Designing a nanobody against a Treponema DUF5004 protein

The target is a DUF5004 domain-containing protein from Treponema, possibly just one domain of the full protein.

Target sequence: MKKGIKLAALAALVWAVLSCGQGVTAGGNVVPSSNEDEAVFTGNGILYYLPDFNTRGSEHETFKYAQQAVADGKAEYKNGMYISTEYAVKDVSFTFRKDGTYSLKGTGINQNTNTVINAVYTGTYSISNKQLVCVTQYNGGVSEDVYLISNEEEKLVLKSIDTPKQRSASGIRPIYSLTQSGGLLTVFSK

The site spans strands of the target, neighbouring loops and a helical stretch near its N-terminus. The binder is a 121-residue nanobody with three variable loops, CDR1, CDR2 and CDR3.

Starting binder sequence: QVQLVETGGGSVQAGDSLTLSCAASERISGLYTVGWYRQVPGKEREPVAALNVSDGSTNYADSVEGRFTISRDNAKNTMYLRMSSLKPEDTAVYYCAAEAEPRPFVLYDYWGQGTQVTVSS

Predicted structure:
């Protein structure tokens, strides 16, 4: 029970898990079918490689890290991006609420070992200039994730990007392809 | 980019102690998690020890708990793995690793190039 933070917590070195409540309020009529207070988007995610950290945003970006992954059979170059073939995110549920909070659920999968991590992230969000900003709560602090918002063939596409505010040189980021499967809250303008 | 450089590896006999060091190019106080992994040739890299920088909590693999201690010295920008009561089964290349900030579903961290530890019977 308390030992659940042993080596499994070390595996969380690459995965953040923050559990939060269901959001059901006592007082009668609030149920998951309340459409006006939330929007629920579901789908899957792939992971793509950012350029090497010290060259990001320059005219001459390099991709030594991603190219090594291709050489190792763990990535492929497709449509102008390096895409991981080793990792993916399945069963994504991204929920946005009228009060400015979000929840993000999903299953991270290593497709070579079939190792899975189910994760829930929560926090606050804002949208401006075609960017979604999520402030994610975790043990000991918060982090900021920025997504470029686009629409492709009736799907919402959220591409996690590196920004000057980010301090991590981690070189792999998700792209979610989602459809609205619940709620009536309008979050993303068309 | 965070650069990590391990030192302190070597050959020792069973029962000996050894301390590994990992120098980081950025302040360790600005990282989220730091840790040590090890790899035996032909096997996957496995976790050994981790330290959450924000709350100081530590976690260890069952095989090393009670024998190994992860620590840090923020002034020297260095983290350590103190290994005692070493066994031949601890023979591996040891890597330090770090994550500067958690990201949803990010599976990658910074890694050093590794240092060999060999424990003879």
């Amino acid at each position: 029970m308390k030992k659940g933070i042993k080596l499994a917590a070390l595996a969380a070195l690459v995965w953040a898990v923050l559990s939060c409540g269901q959001g059901v309020t006592a007082g009668g009529n609030v149920v998951p079918s309340s459409n006006e207070d939330e929007a629920v988007f579901t789908g899957n995610g792939i992971l793509y490689y950012l350029p090497d950290f010290n060259t990001r945003g320059s005219e001459h970006e390099t991709f030594k890290y991603a190219q090594q992954a291709v050489a190792d059979g763990k990535a492929e170059y497709k449509n102008g991006m390096y895409i991981s073939t080793e990792y993916a995110v399945k069963d994504v549920s991204f929920t946005f609420r009228k009060d400015g909070t979000y929840s993000l659920k999903g299953t991270g999968i290593n497709q070579n070992t079939n190792t899975v991590i189910n994760a829930v992230y929560t926090g606050t969000y804002s949208i401006s200039n075609k960017q979604l900003v999520c402030v994610t709560q975790y043990n000991g602090g918060v982090s900021e994730d920025v997504y470029l918002i686009s629409n492709e063939e009736e799907k919402l596409v959220l591409k996690s990007i590196d920004t000057p505010k980010q301090r991590s040189a981690s070189g792999i980021r998700p792209i979610y392809s989602l459809t609205q499967s619940g709620g009536l809250l309008t979050v993303f303008s068309k | 980019q965070v650069q990590l450089v391990e030192t302190g590896g070597g050959s020792v006999q069973a029962g000996d102690s050894l301390t590994l060091s990992c120098a980081a190019s950025e302040r360790i106080s600005g990282l989220y998690t730091v840790g040590w992994y090890r790899q035996v040739p032909g096997k996957e890299r496995e976790p050994v020890a981790a330290l959450n920088v924000s709350d100081g909590s530590t976690n260890y693999a069952d095989s090393v708990e009670g024998r190994f201690t992860i620590s840090r010295d923020n002034a020297k920008n260095t983290m350590y793995l103190r290994m005692s009561s070493l066994k031949p089964e601890d023979t591996a290349v040891y890597y330090c690793a770090a994550e500067a900030e958690p990201r949803p579903f990010v599976l990658y961290d910074y890694w050093g190039q590794g240092t060999q530890v060999t424990v003879s019977s």

Residues are numbered sequentially along each chain, without an antibody numbering scheme. Every structure, and every reported gain, loss or tie, is a computational estimate rather than a measurement. Each trial is built on and compared with the baseline, the best design so far. At first this is the starting binder, which cannot be placed on the target with confidence.

1. We begin with isoleucine in place of Pro104, in the binder's CDR3: predicted binding worsens. Proline restricts a loop's backbone, and isoleucine relaxes that restriction while adding bulk. Neither version has a reliable pose, so a loss of loop shape is only a possible explanation.

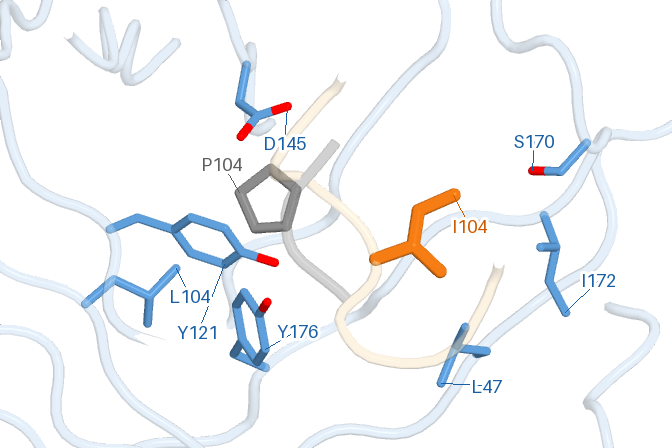
Isoleucine in place of binder Pro104, with the old side chain gray, the new one orange and target residues, including Leu104, Tyr121 and Asp145, blue. Dashes in these pictures mark polar contacts in a single prediction; the text follows the consensus of the predictions, so the two can differ.

2. Note on threonine in place of Val34, in CDR1: predicted binding goes down. The mutation trades a methyl group for a hydroxyl with little change in shape. The binder's placement stays uncertain, so no contact explains the result.

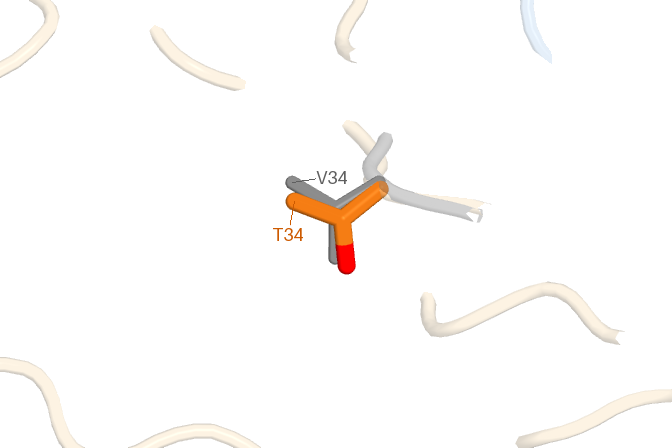
Threonine in place of binder Val34, with the old binder overlaid on the new pose and no target residue near enough to draw.

3. Tyrosine in place of Phe105, in the binder's CDR3: computed binding is down against the baseline. The ring gains a hydroxyl, which needs room and a polar partner if buried. Without a dependable pose, we cannot tell whether it finds either.

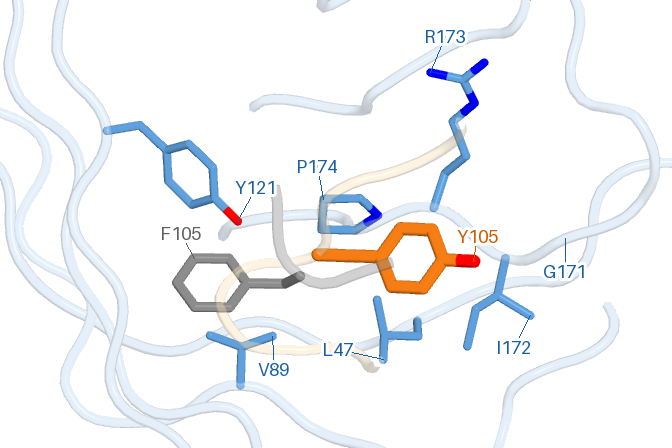
Tyrosine in place of binder Phe105, with target Val89, Tyr121 and Ile172.

4. What leucine in place of Ser54 (CDR2), asparagine in place of Arg103 and histidine in place of Phe105 (both CDR3) together produce is weaker predicted binding. CDR2 becomes more hydrophobic, while CDR3 loses a positive charge and takes on a more polar ring. The pose remains unresolved, and no single mutation can be blamed.

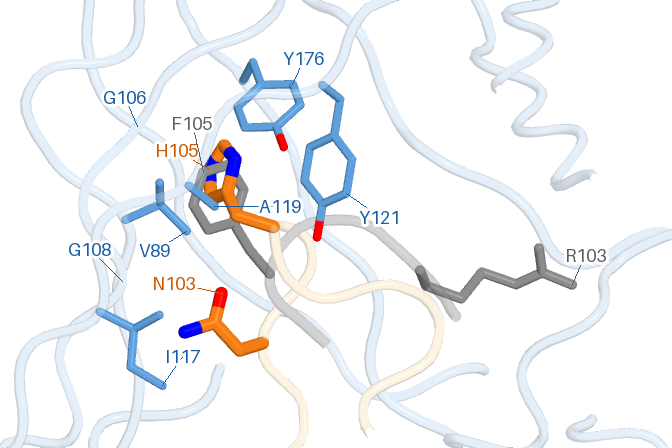
Histidine in place of binder Phe105 and asparagine in place of Arg103, with target Val89, Ile117, Tyr121 and Tyr176.

5. The thing to know about isoleucine in place of Phe105 is that it is predicted to weaken the interaction. No trustworthy contacts are available, but since isoleucine is also nonpolar, we may infer that hydrophobicity alone is not enough here.

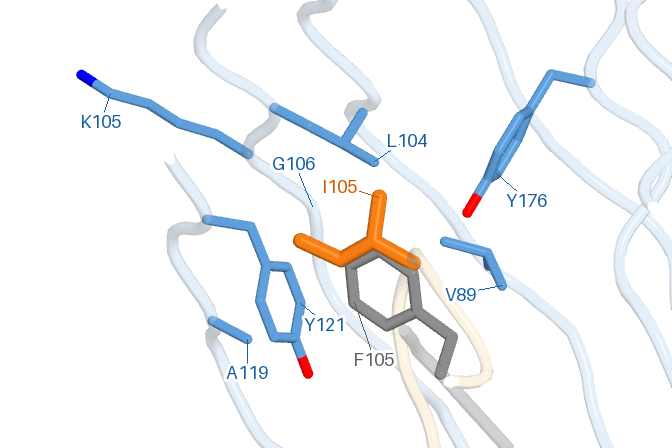
Isoleucine in place of binder Phe105, with target Val89, Ala119, Tyr121 and Tyr176.

6. Here we consider lysine in place of Glu26, in CDR1: modelled binding worsens. A negative charge becomes positive, which would be costly beside a basic target residue. Neither pose is secure enough to confirm that reading.

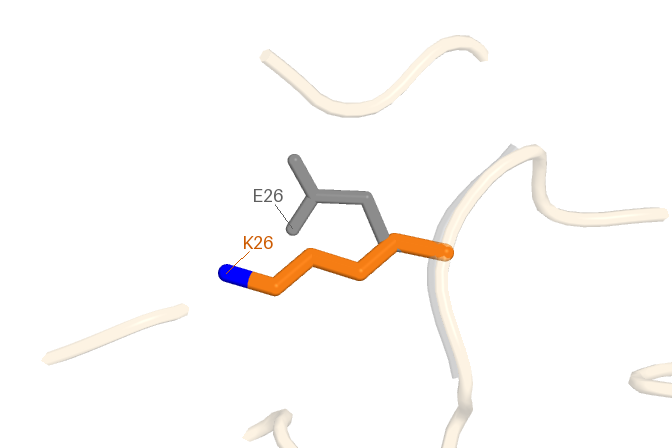
Lysine in place of binder Glu26, with the old binder overlaid on the new pose and no target residue within drawing range.

7. Note on glycine in place of Ala100, alanine in place of Leu107 and asparagine in place of Tyr110, all in CDR3: predicted binding goes down. Each side chain shrinks, and glycine adds flexibility. The placement is again uncertain, and this trial cannot separate the effects.

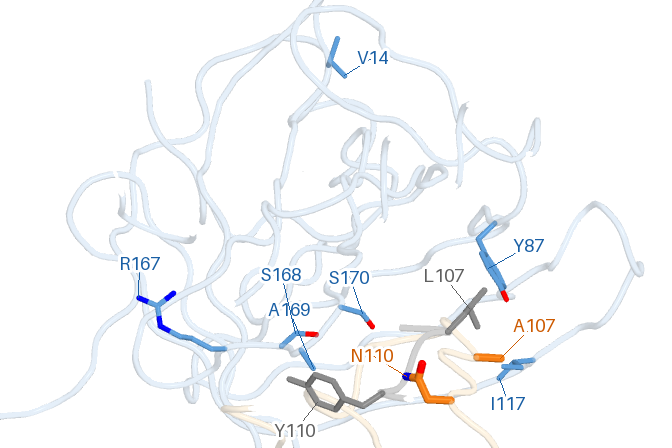
Alanine in place of binder Leu107 and asparagine in place of Tyr110, with target Ile117, Ser168 and Ala169.

8. Alanine in place of Leu107, alone on the binder: computed binding is down against the baseline. Trimming this leucine is thus harmful by itself, perhaps through lost hydrophobic surface, though no reliable pose shows it. The other mutations of trial 7 remain unjudged, and the starting binder is still the baseline.

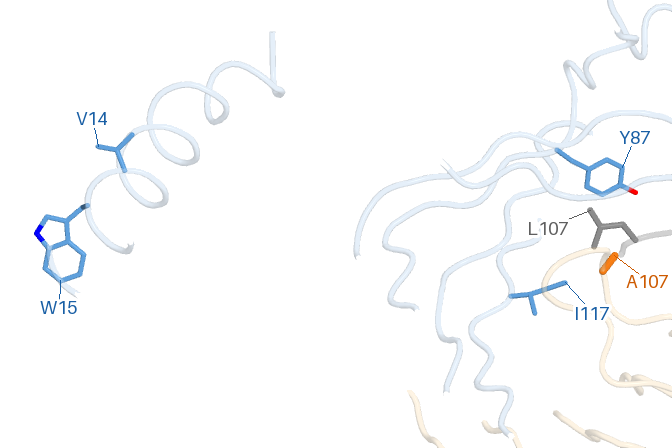
Alanine in place of binder Leu107, with target Val14, Trp15, Tyr87 and Ile117.

9. What isoleucine in place of Val106, in CDR3, produces is tighter predicted binding. The binder now has a credible pose, with Ile106 resting against target Ile172 and Arg173. Isoleucine keeps valine's branching and adds a carbon, plausibly reaching further toward this partly nonpolar surface. The mutation joins the baseline.

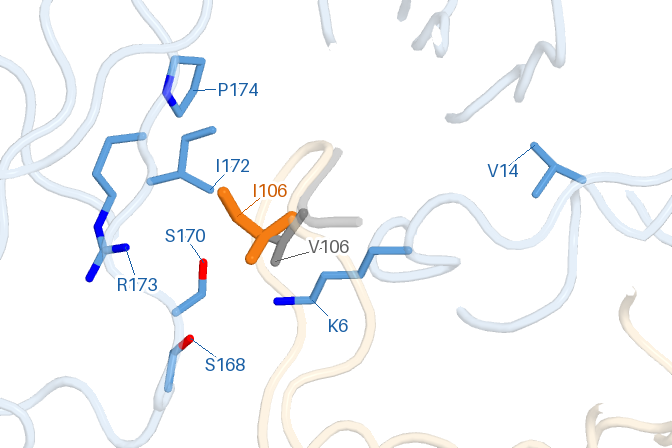
Isoleucine in place of binder Val106, with target Ile172, Arg173 and Pro174.

10. The thing to know about leucine in place of Glu99, in CDR3, is that it is predicted to strengthen the interaction. Neither residue touches the target consistently. The pose shifts: binder Arg103 comes against target Asp145, while the backbone of binder Ala100 loses its hydrogen bond to target Arg167. The benefit is probably indirect, perhaps through how the loop sits. Leu99 is carried forward with Ile106.

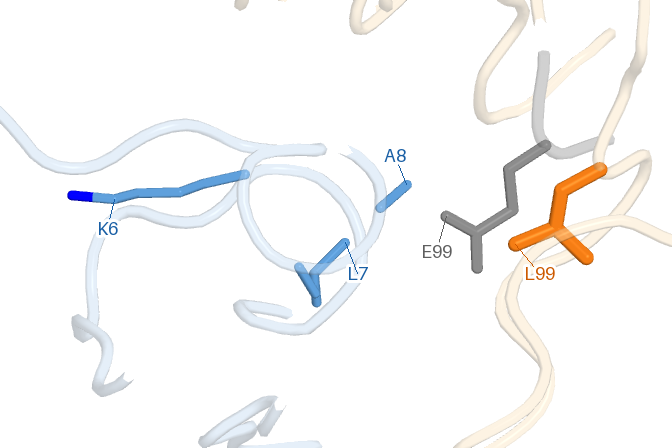
Leucine in place of binder Glu99, with target Lys6, Leu7 and Ala8.

11. Now take glycine in place of Ser54, in CDR2: predicted binding worsens. The serine lies against target Asn139, whereas the glycine hydrogen-bonds to it through the backbone. As the pose moves, binder Gln1 meets target Phe53, but binder Arg103 and Asp109 lose their packing with target Asp145 and Ala169, respectively. These CDR3 losses may outweigh the new bond in this background. Ser54 stays.

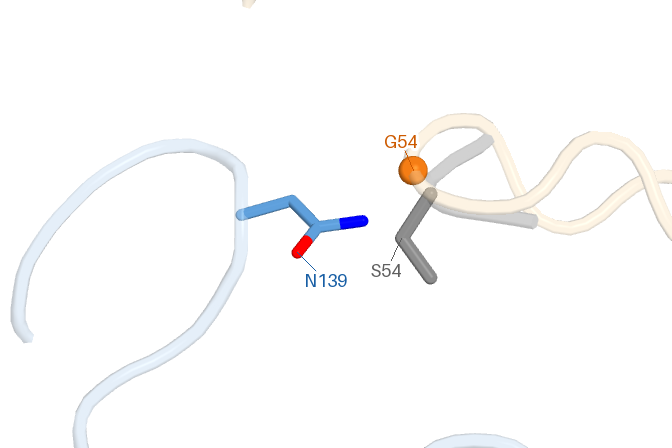
Glycine in place of binder Ser54, with target Asn139.

12. Note on valine in place of Glu101, in CDR3: predicted binding goes down sharply. The glutamate nestles against target Tyr138, Ser143 and Arg167 and hydrogen-bonds to the Arg167 backbone. Valine, short and nonpolar, only grazes target Tyr138, Ser143 and Gln166. In the shifted pose, binder Glu26 loses its salt bridge and Ala100 its packing with target Arg167, and binder Pro102 leaves target Ser143. The glutamate's reach and hydrogen bond seem to anchor this region, so it is retained.

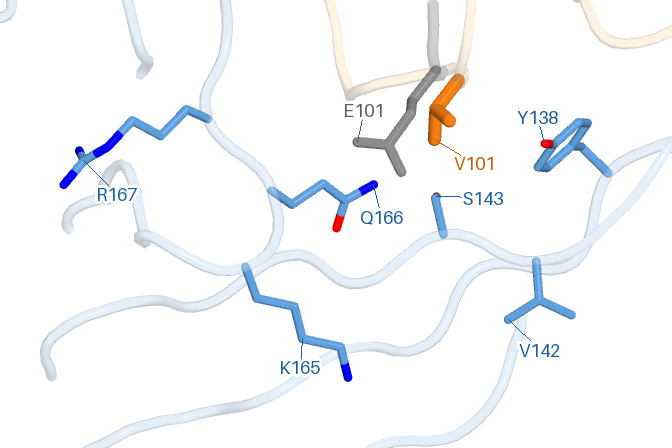
Valine in place of binder Glu101, with target Tyr138, Ser143, Gln166 and Arg167.

13. Leucine in place of Asn52, in the binder's CDR2: computed binding is about level with the baseline. The asparagine has no persistent target contact, and the leucine just brushes target Val14 and Leu18. The nonpolar chemistry matches, but so light a touch probably adds little. The baseline is unchanged.

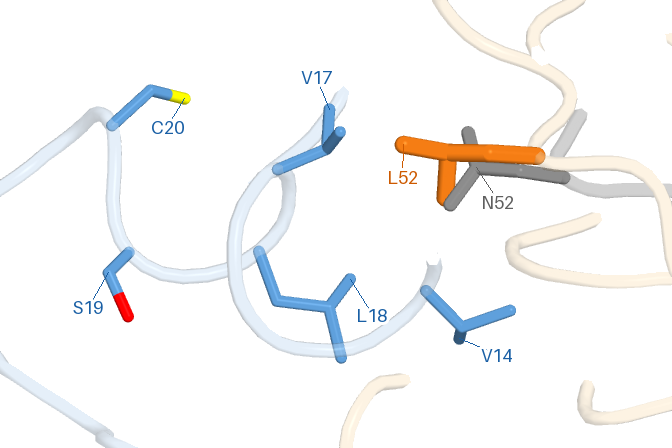
Leucine in place of binder Asn52, with target Val14, Val17 and Leu18.

14. What asparagine in place of Asp109, in CDR3, produces is much weaker predicted binding. The aspartate hydrogen-bonds to target Ser168 and sits against Ser168 and Ala169, while the asparagine holds no lasting contact. The pose changes, bringing binder Glu101 into a hydrogen bond with target Tyr121 and binder Arg103 against target Arg173. However, the salt bridges from binder Glu26 to target Arg167 and from binder Glu44 to target Lys74 break, and binder Tyr32 leaves target Tyr138. Since the two side chains are similar in size, the charged carboxylate, a stronger hydrogen-bond acceptor, is probably what matters. Asp109 stays.

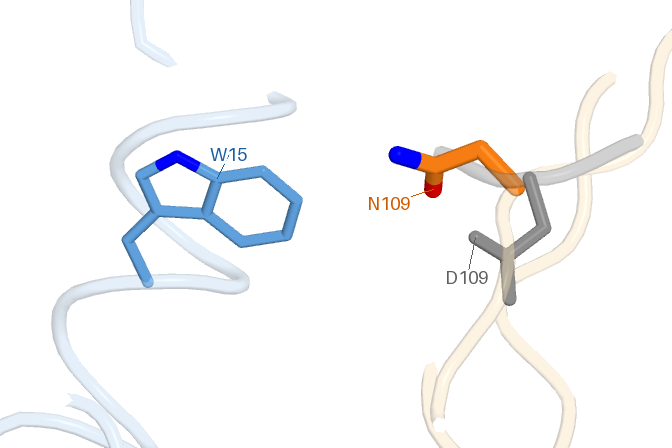
Asparagine in place of binder Asp109, with the old binder overlaid on the new pose and target Trp15 drawn.

15. The thing to know about threonine in place of Phe105 is that it is predicted to weaken the interaction greatly. In the baseline, the phenylalanine lies among target Val89, Leu104, Gly106, Ala119, Tyr121 and Tyr176, and its backbone hydrogen-bonds to Tyr121. With threonine, the binder can no longer be placed reliably. This patch appears to favor a large, nonpolar ring, which also fits the earlier results with tyrosine, isoleucine and, less directly, histidine. Phe105 is kept.

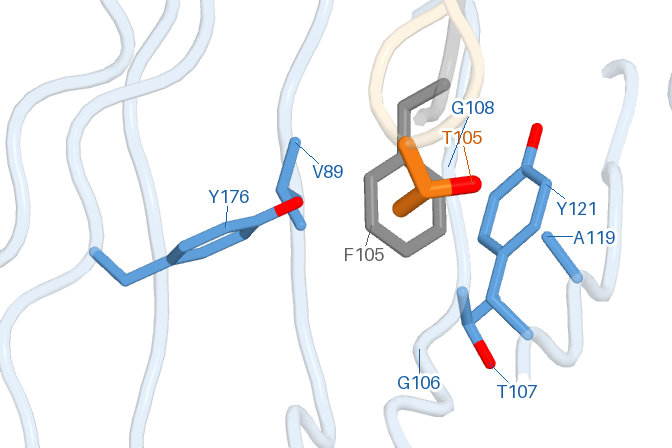
Threonine in place of binder Phe105, with target Val89, Ala119, Tyr121 and Tyr176.

16. Here we consider methionine in place of Val34 (CDR1), with leucine in place of Asn52 and glycine in place of Ser54 (both CDR2): predicted binding improves. Position 34 has no consistent target contact before or after. Binder Leu52 skims target Leu10, and binder Gly54 touches target Asn139 more lightly than the serine does. The pose shifts, and binder Phe105 loses its packing against target Tyr121. These contacts do not explain the gain. Alone, Leu52 is neutral and Gly54 unfavorable, but Met34 is never tested alone, so the credit belongs to the combination. All three are kept.

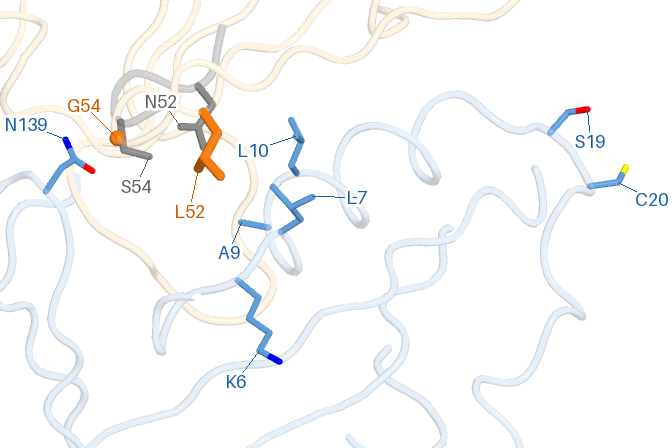
Leucine in place of binder Asn52 and glycine in place of Ser54, with target Leu10 and Asn139.

The best design overall carries Met34, Leu52, Gly54, Leu99 and Ile106. It is predicted to bind far better than the starting binder, and its interface is modelled with moderate confidence.

Final binder sequence: QVQLVETGGGSVQAGDSLTLSCAASERISGLYTMGWYRQVPGKEREPVAALLVGDGSTNYADSVEGRFTISRDNAKNTMYLRMSSLKPEDTAVYYCAALAEPRPFILYDYWGQGTQVTVSS

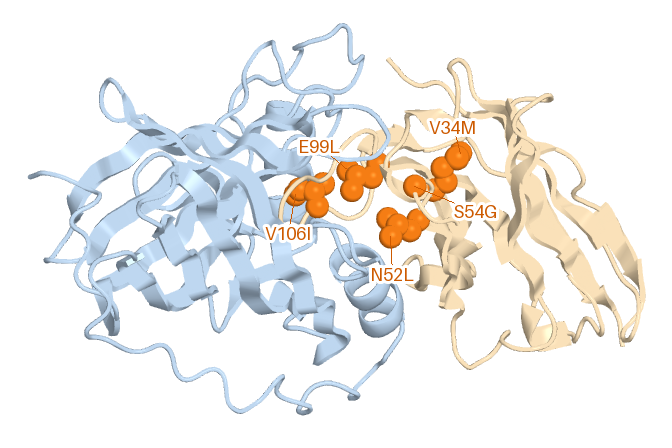
The whole final complex, with the target pale blue, the binder pale orange and side chains that differ from the start as orange spheres.

For this target, the predictions favor an interface led by CDR3, with hydrophobic side chains on the target's strands. Binder position 105 wants phenylalanine, against target Val89, Gly106, Ala119 and Tyr176. Beside it, binder Pro104 meets target Leu104 and Tyr121, binder Ile106 meets target Ile172, and binder Leu107 meets target Ile117.

Around that core, the predictions favor acidic side chains facing the target loop that holds Arg167 and Ser168. Binder Glu101 bonds to the Arg167 backbone, Glu26 pairs with the Arg167 side chain, and Asp109 bonds to Ser168. Salt bridges also join binder Arg103 to target Asp145 and binder Glu44 to target Lys74, though neither is tested in isolation. Away from direct contact, leucine is preferred to glutamate at binder position 99, while Met34, Leu52 and Gly54 are supported only as a set.

On the binder, the predictions argue against replacing Pro104 with isoleucine, shortening Leu107, reversing the charge of Glu26 or using Gly54 alone. Above all, they argue against a small polar residue at position 105 and against removing the carboxylate of Glu101 or Asp109.